# Fitting a minibinder to an FHA domain-containing protein

The surface our binder covers is a patchwork of strands and loops, with hydrophobic side chains set among polar and charged ones. It belongs to an FHA domain-containing protein from Hyphomicrobiales, and the sequence here may be just one domain of it. Every structure and binding outcome below comes from a prediction model, not from measurement.

The target: MSNETKITRRGEASGSGEALDDISTQLIRDKSNQVIGKLTVVEGPGAGNSVNVYSGTNQIGRGNDMRIQVNFGDDTISRQQHAVITYDAKNLEVRIYDGGKPGGLWVNGNRITADQAVKFGDLIKLGETTLKLEQA

The starting minibinder, 86 residues long: QEDLDEPEWLDARLLFDKKTKRATIEFDLDGQTYSVTFPKPPDAKIVPITAFYKKGKIKVNLIYRGGDRNFSETLEFKLKDLPKVQ

The two are predicted to dock like this:
Amino acid sequence: MSNETKITRRGEASGSGEALDDISTQLIRDKSNQVIGKLTVVEGPGAGNSVNVYSGTNQIGRGNDMRIQVNFGDDTISRQQHAVITYDAKNLEVRIYDGGKPGGLWVNGNRITADQAVKFGDLIKLGETTLKLEQA
Amino acid sequence: QEDLDEPEWLDARLLFDKKTKRATIEFDLDGQTYSVTFPKPPDAKIVPITAFYKKGKIKVNLIYRGGDRNFSETLEFKLKDLPKVQ
């Protein structure tokens, strides 16, 4: 496990400028714990269990500091940011992002390495666990 | 009431300054805006970000998209060490 991501941890006074528009398409804007859906384990350890998906940004992993904790016994799911699901209430869009982890990420059987839109009813596989995205 | 094990999820914003090539994470807590500024890799796009507060600490989770793959970063700060935004 290599490791050192070199994004530096520096506290600096903020210097905002015109660049704000370039980043705004990636802003986390949801201020609530509104539940928009659930992920239900349909195959793999923990089958039958569900976890909530919230508006805004939801990181998925085994760790207890993940907004979506999937820790039913599948050790091929990474502890931290195996995937991230976002719900953009403005555009009514759910997207899933690969976290770059060894256990992999599949949507409806197709391996993904970046991000794509997903819909309620889609199957999302992380490691050896398959989750179904369900409407709240 | 008392401290809980569950994190408190924060309203956070990711801002990029084209002139300085720096990214800033701003978040609001208890009516006060705080910021953290860090250099962004030149070719990377910062995609989803979360921030949460627990027991005096702010944890920020980032995914960078570089080329055809992603990689993840977690940053942790003590709230008392962060600059406030006026």

In each trial, a script makes substitutions in the best binder so far, called the template, and the result is compared with that template. Residues belong to the binder unless marked as the target's.

## Trial 1

Pro48→Val changes a fourth-strand residue resting against the target's Val84 and Tyr97. Predicted affinity increases, and this becomes the template. Valine keeps both neighbours while the binder shifts position. The likely benefit is in the backbone: branched valine suits a strand, whereas proline lacks the amide hydrogen used in strand pairing.

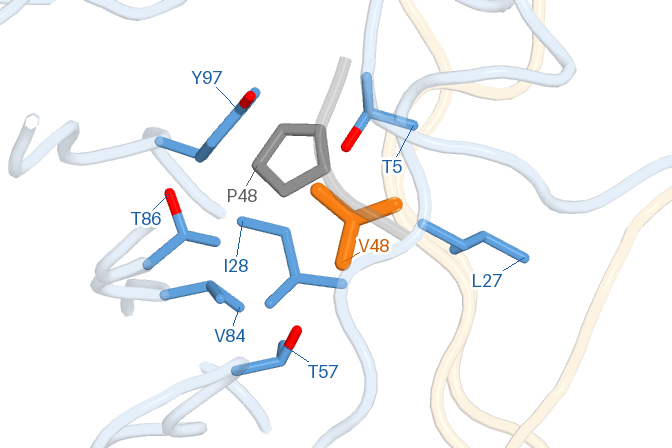
Pro48→Val near target Val84 and Tyr97, with the old side chain gray, the new one orange and target residues blue. The close-ups each come from a single predicted structure, whose polar contacts are dashed; the text counts only contacts that most of the models share.

## Trial 2

Trp9→Phe comes with Leu62→Val. The loop tryptophan lies against target Gln59, Asp65, Met66 and Arg67, while Leu62 hydrogen-bonds to target Gln81 through its backbone.

The pair outperforms the template in silico and is carried forward. The binder shifts again, Phe9 settles against target Asp30 and Arg67, and Val62 keeps the backbone bond. Either the smaller ring or valine's preference for strands could be responsible.

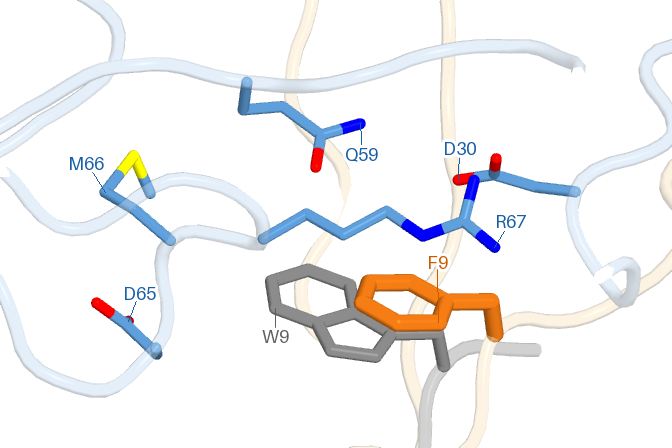
Trp9→Phe among target Asp30, Gln59, Asp65, Met66 and Arg67.

## Trial 3

Asp17→Asn alters a first-strand residue with no steady target contact, and Phe52→Tyr a fourth-strand ring that only grazes target Gln59.

Together they are predicted to be helpful, and both stay. Tyr52 packs against target Asp65 and hydrogen-bonds to it, a natural match of hydroxyl and carboxylate. Asn17 brushes target Asp22 and Ile23, and Lys18 and Lys19 engage target Asp22. Removing a negative charge near that aspartate may also contribute.

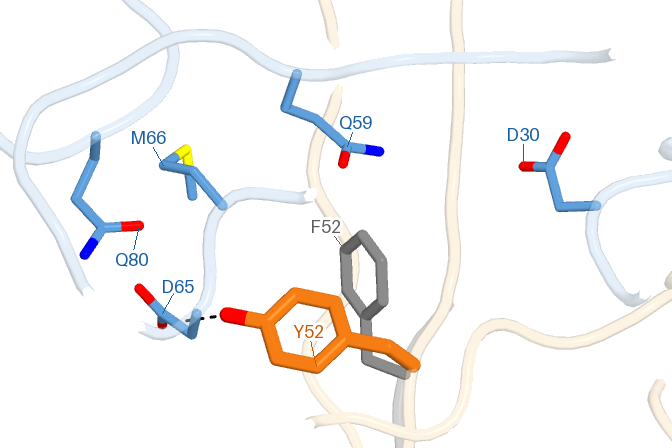
Phe52→Tyr with target Gln59 and Asp65.

## Trial 4

Next come Lys18→Trp and Glu26→Asp. Loop residue Lys18 leans on target Asp22 and shares a backbone hydrogen bond with it; Glu26 forms a salt bridge with target Arg9.

Predicted affinity is lower, so the template stands. Asp26 preserves the bridge, but Trp18 lies against target Leu20 instead, and both it and Lys19 lose their packing with target Asp22. The bulky ring may be displacing this loop.

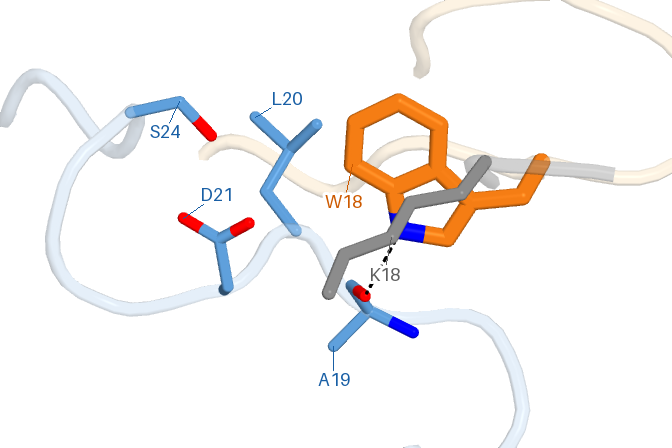
Lys18→Trp near target Leu20 and Asp21, with the old binder laid onto the new pose.

## Trial 5

Asp3→Asn, in a loop, and Thr24→Ile, in the second strand, replace residues without steady target contacts.

This design underperforms in silico and is dropped. Ile24 just reaches target Leu20, and the binder shifts, breaking hydrogen bonds from Asp11 and Ala12 to the backbone of target Lys31 and Ile28. Those losses may explain the result, though their cause is unclear.

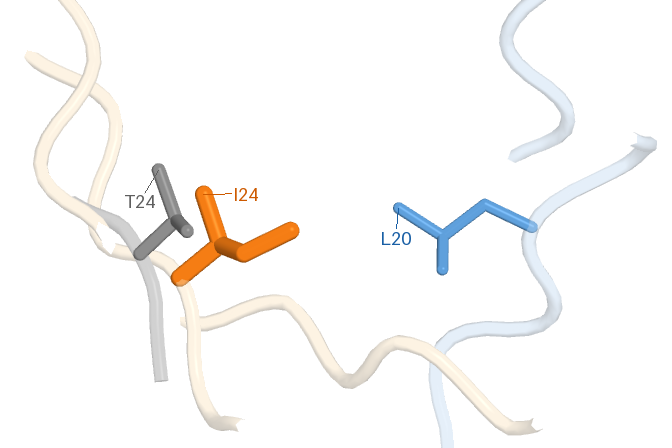
Thr24→Ile beside target Leu20.

## Trial 6

Val47→Leu lengthens a side chain touching target Tyr97. Ser72→Ala removes a sixth-strand hydroxyl that bonds to the backbone of target Gly99.

The combination is predicted to be harmful and is not kept. Leu47 still meets target Tyr97, and Ala72 nestles against target Gln81 and Gly99, making a backbone bond to the glycine. Elsewhere, Lys54 lets go of target Asn64, and Arg65 of target Ala114. Neither substitution is clearly to blame.

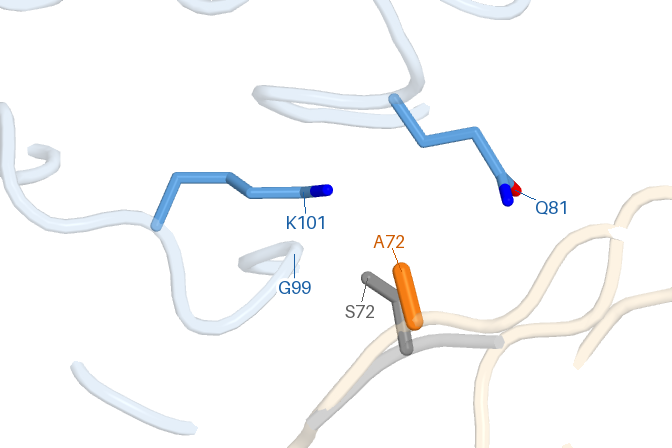
Ser72→Ala with target Gln81, Gly99 and Lys101.

## Trial 7

Ser72→Ala returns, now with Lys21→Arg and Lys54→Phe. Ser72 bonds to target Gly99, Lys21 has no steady partner, and Lys54, on the fourth strand, hydrogen-bonds to target Asn64.

Predicted affinity is higher, making this the template. Phe54 lies across target Asn64 and Asp65, Ala72 touches target Gln81, and Arg21 stays unengaged. A flat ring may cover this polar loop better than a flexible lysine does. Alanine at 72 is evidently tolerated, though not shown to help.

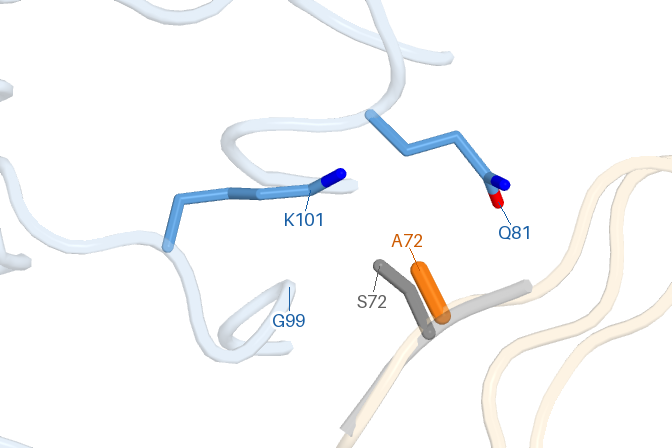
Ser72→Ala in this design, beside target Gln81, Gly99 and Lys101.

## Trial 8

Phe16→Tyr sits where the first strand pairs with the backbone of target Ser24. Tyr52→Arg replaces the ring bonded to target Asp65.

Predicted affinity decreases, and the template is unchanged. Tyr16 keeps the pairing, and Arg52 even forms a salt bridge with target Asp65, but Phe9 and Thr50 stop packing against target Gln59. The added charge may not compensate for disturbing this cluster.

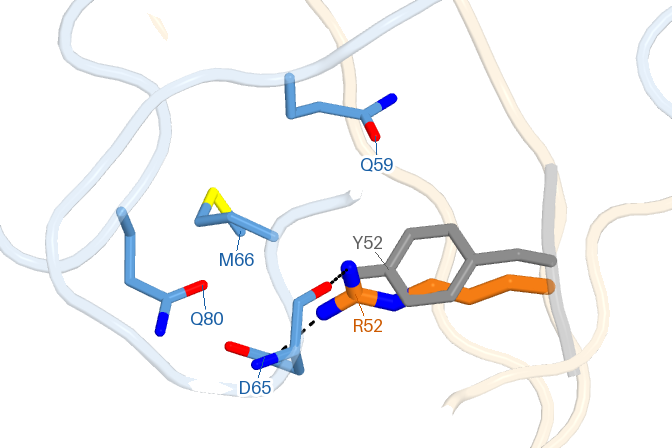
Tyr52→Arg with target Gln59, Asp65 and Met66.

## Trial 9

Phe54→Lys, on its own, restores the original residue where the ring covers target Asn64 and Asp65.

The reversal underperforms in silico, so phenylalanine stays. Lysine only skims target Asn64, and Lys59 loses its salt bridge to target Asp65. This isolates a preference for the ring, which probably supplies packing and steadies its neighbours.

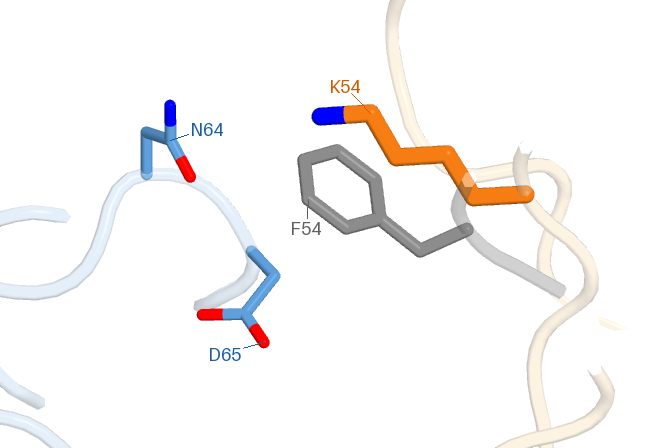
Phe54→Lys beside target Asn64 and Asp65.

## Trial 10

Phe16→Tyr is joined by Arg69→Gln and Pro83→Ile. Phe16 pairs with target Ser24, Arg69 rests on target Thr113 near the like-charged target Arg111, and Pro83 grazes target Lys6.

The set is predicted to be harmless but no better, and the template remains. Tyr16 keeps its backbone bond, Gln69 only brushes target Thr113, and Ile83 has no steady contact. Lost packing may offset any relief from repulsion. Tolerance of Tyr16 points toward Arg52 as the problem in trial 8.

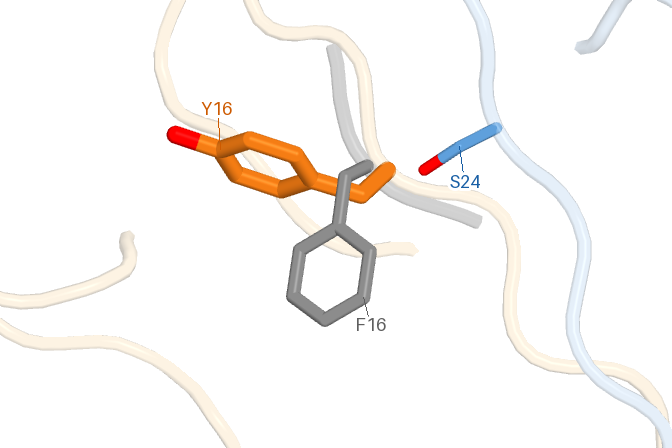
Phe16→Tyr next to target Ser24.

## Trial 11

Leu10→Phe enlarges a loop residue lightly touching target Ile28, Asp30 and Lys31. Arg69→Lys changes the residue lying on target Thr113.

Predicted affinity is essentially unchanged, and neither is adopted. Phe10 makes the same glancing contacts, and Lys69 still rests on the threonine. Both positions seem permissive.

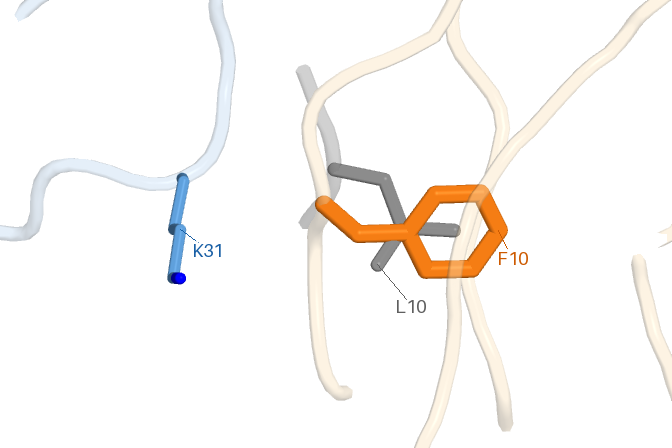
Leu10→Phe near target Lys31.

## Trial 12

This trial combines Phe9→Leu, Asn61→Arg and Glu73→Phe. Phe9 touches target Asp30, Gln59 and Arg67. Asn61, on the fifth strand, bonds to target Gln59 and contacts target Gln81, to which Glu73 makes a backbone bond.

Predicted affinity decreases sharply, and the design is discarded. The binder shifts, Leu9 retains only target Asp30, and Phe73 loses the backbone bond. Arg61 reaches target Met66 and forms a salt bridge with target Asp65. Losing the ring at 9 while crowding the centre could be costly, but the effects cannot be separated.

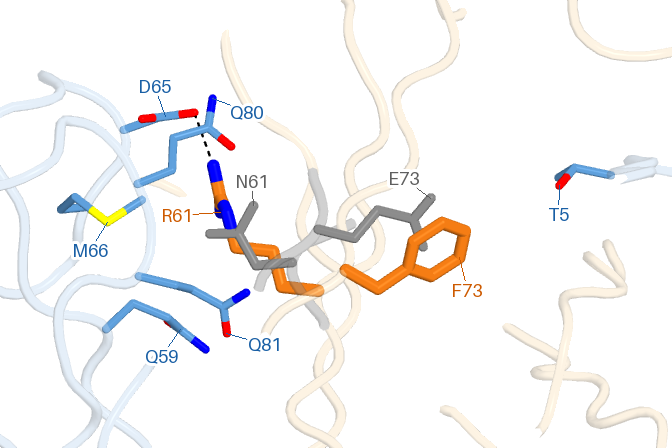
Asn61→Arg and Glu73→Phe with target Gln59, Asp65, Met66 and Gln81.

## Trial 13

Asp11→Ser, Tyr52→Phe and Pro83→Ala arrive together. Asp11 touches target Arg29 and Lys31 and bonds to the backbone of target Asp30 and Lys31. Tyr52 bonds to target Asp65, and Pro83 skims target Lys6.

The trio is predicted to be harmful and is set aside. The binder shifts, Ser11 barely reaches target Arg29, Phe52 packs without its hydrogen bond, and Ala83 has no steady partner. The missing polar anchors at 11 and 52 are the likeliest cause.

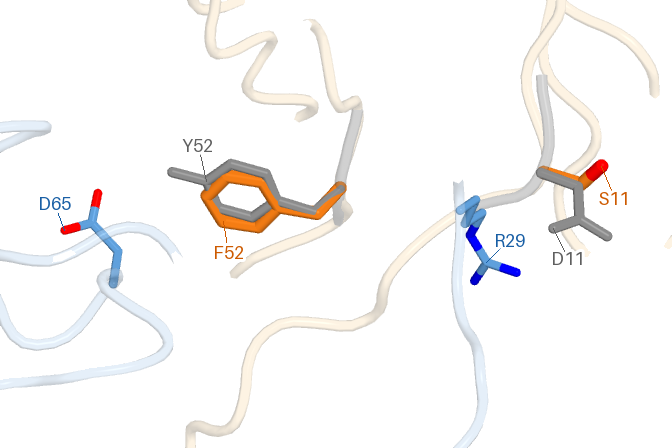
Asp11→Ser and Tyr52→Phe near target Arg29 and Asp65, with the old binder laid onto the new pose.

## Trial 14

Pro39→Asp, in the third strand, and Leu82→Met, in a loop, replace residues with no steady hold on the target.

The design performs about like the template in silico and does not replace it. Asp39 remains unengaged and Met82 just brushes target Thr5, probably too little to matter.

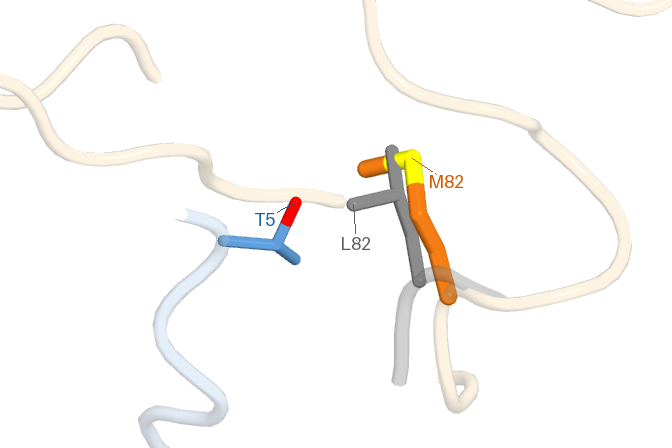
Leu82→Met near target Thr5.

## Trial 15

Lys18→Leu changes a residue that bonds to the backbone of target Asp21 and Asp22 and packs against the latter.

It is predicted to be harmless, with no gain, so lysine stays. Leucine gives up the bond to target Asp21 but keeps both interactions with target Asp22, which tryptophan lost. Fit seems to matter more here than charge.

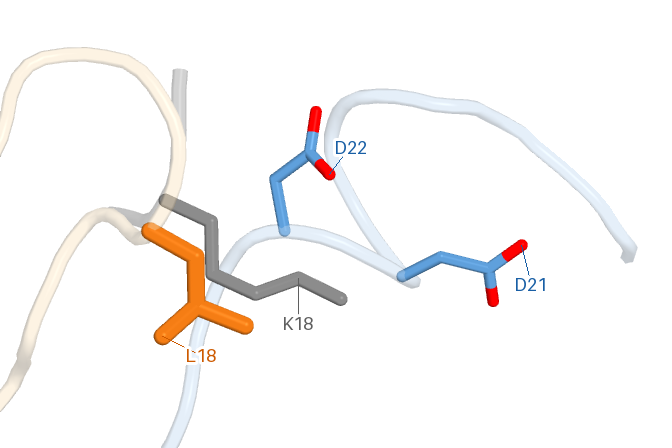
Lys18→Leu with target Asp21 and Asp22.

## Trial 16

Phe16→Ala shrinks the residue paired with target Ser24. Thr50→Arg enlarges a fourth-strand residue that bonds to target Asp30 and sits against target Thr57 and Gln59.

Predicted affinity is lower, and the template holds. As the binder shifts, Ala16 loses the pairing, and Arg50 bonds to target Gln59 but leaves the other partners behind. A weakened strand, an oversized arginine, or both could be at fault.

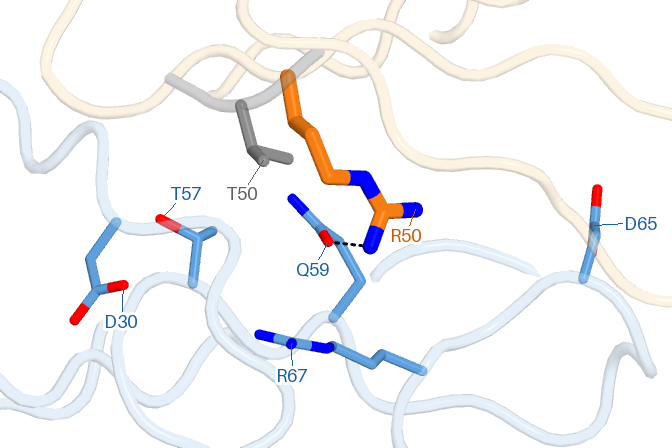
Thr50→Arg among target Asp30, Thr57 and Gln59.

## Trial 17

Glu26→Ile replaces a residue that now has no steady contact. Asn61→Ala trims one that bonds to target Gln59 and touches target Gln81.

Predicted affinity barely moves, so neither is kept. Ile26 stays unengaged, Ala61 still meets target Gln81, and Val62 regains a backbone bond to that glutamine. Asparagine's hydrogen bond appears replaceable.

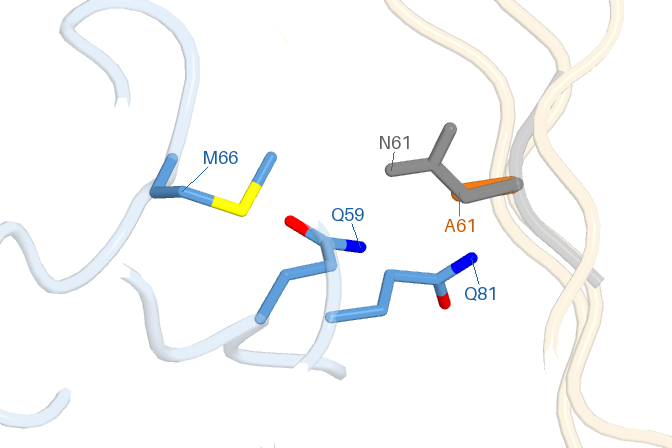
Asn61→Ala with target Gln59, Met66 and Gln81.

## Trial 18

Phe9→Trp restores the original ring beside target Asp30, Gln59 and Arg67, while Leu82→Asn changes a residue without steady contacts.

The pair roughly matches the template in silico and is not adopted. Trp9 keeps those neighbours and adds target Met66, Asn82 remains unengaged, and Phe54 slips off target Asn64. Either ring seems acceptable at 9, so the gain in trial 2 cannot simply be credited to phenylalanine.

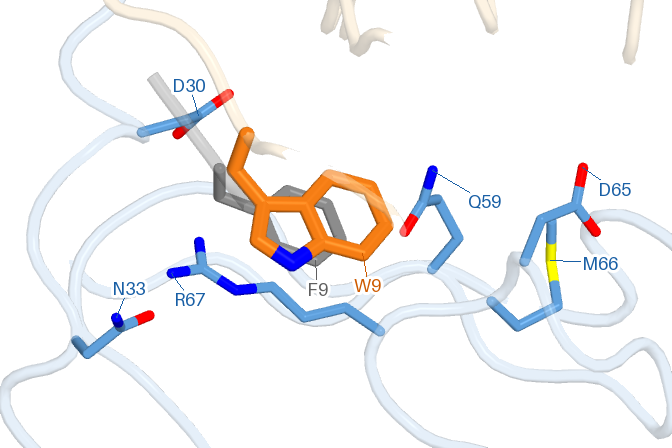
Phe9→Trp among target Asp30, Gln59, Met66 and Arg67.

## The best design

The design from trial 7 is the overall best. It far outperforms the starting binder in silico, and its interface is predicted with confidence. It carries Trp9→Phe, Asp17→Asn, Lys21→Arg, Pro48→Val, Phe52→Tyr, Lys54→Phe, Leu62→Val and Ser72→Ala.

Its sequence: QEDLDEPEFLDARLLFNKKTRRATIEFDLDGQTYSVTFPKPPDAKIVVITAYYFKGKIKVNVIYRGGDRNFAETLEFKLKDLPKVQ

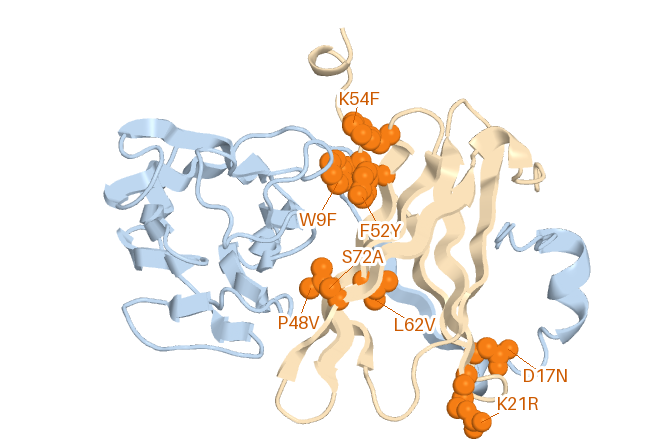
The final complex, with the target pale blue, the binder pale orange and side chains that differ from the start as orange spheres.

## What this target wants

The predictions favor a binder that pairs backbone to backbone with the target: Ala12, Leu14, Phe16 and Lys18 run alongside target Ile28, Gln26, Ser24 and Asp22. Position 16 accepts phenylalanine or tyrosine, and 18 lysine or leucine. Nearby, Asp11 grips the target loop from Arg29 to Lys31, while at the other side Asn70 bonds to the backbone around target Thr113.

Valines at 47 and 48 suit the patch at target Tyr97. Around target Gln59, Asn64 and Asp65, the models favor an aromatic ring at 9, compact threonine at 50, tyrosine at 52, phenylalanine at 54, a salt-bridging lysine at 59 and a small residue at 61. Only the preferences at 48 and 54 are isolated by single substitutions; the rest are inferred from combinations or contacts. Positions 10, 39, 69, 82 and 83 look flexible.

The predictions argue against proline at 48 and lysine at 54 and, more tentatively, against tryptophan at 18 or shrinking 11 or 16. Arginine at 50, 52 or 61 also looks best avoided: each appears only in designs with lower predicted affinity, even when it makes a new salt bridge.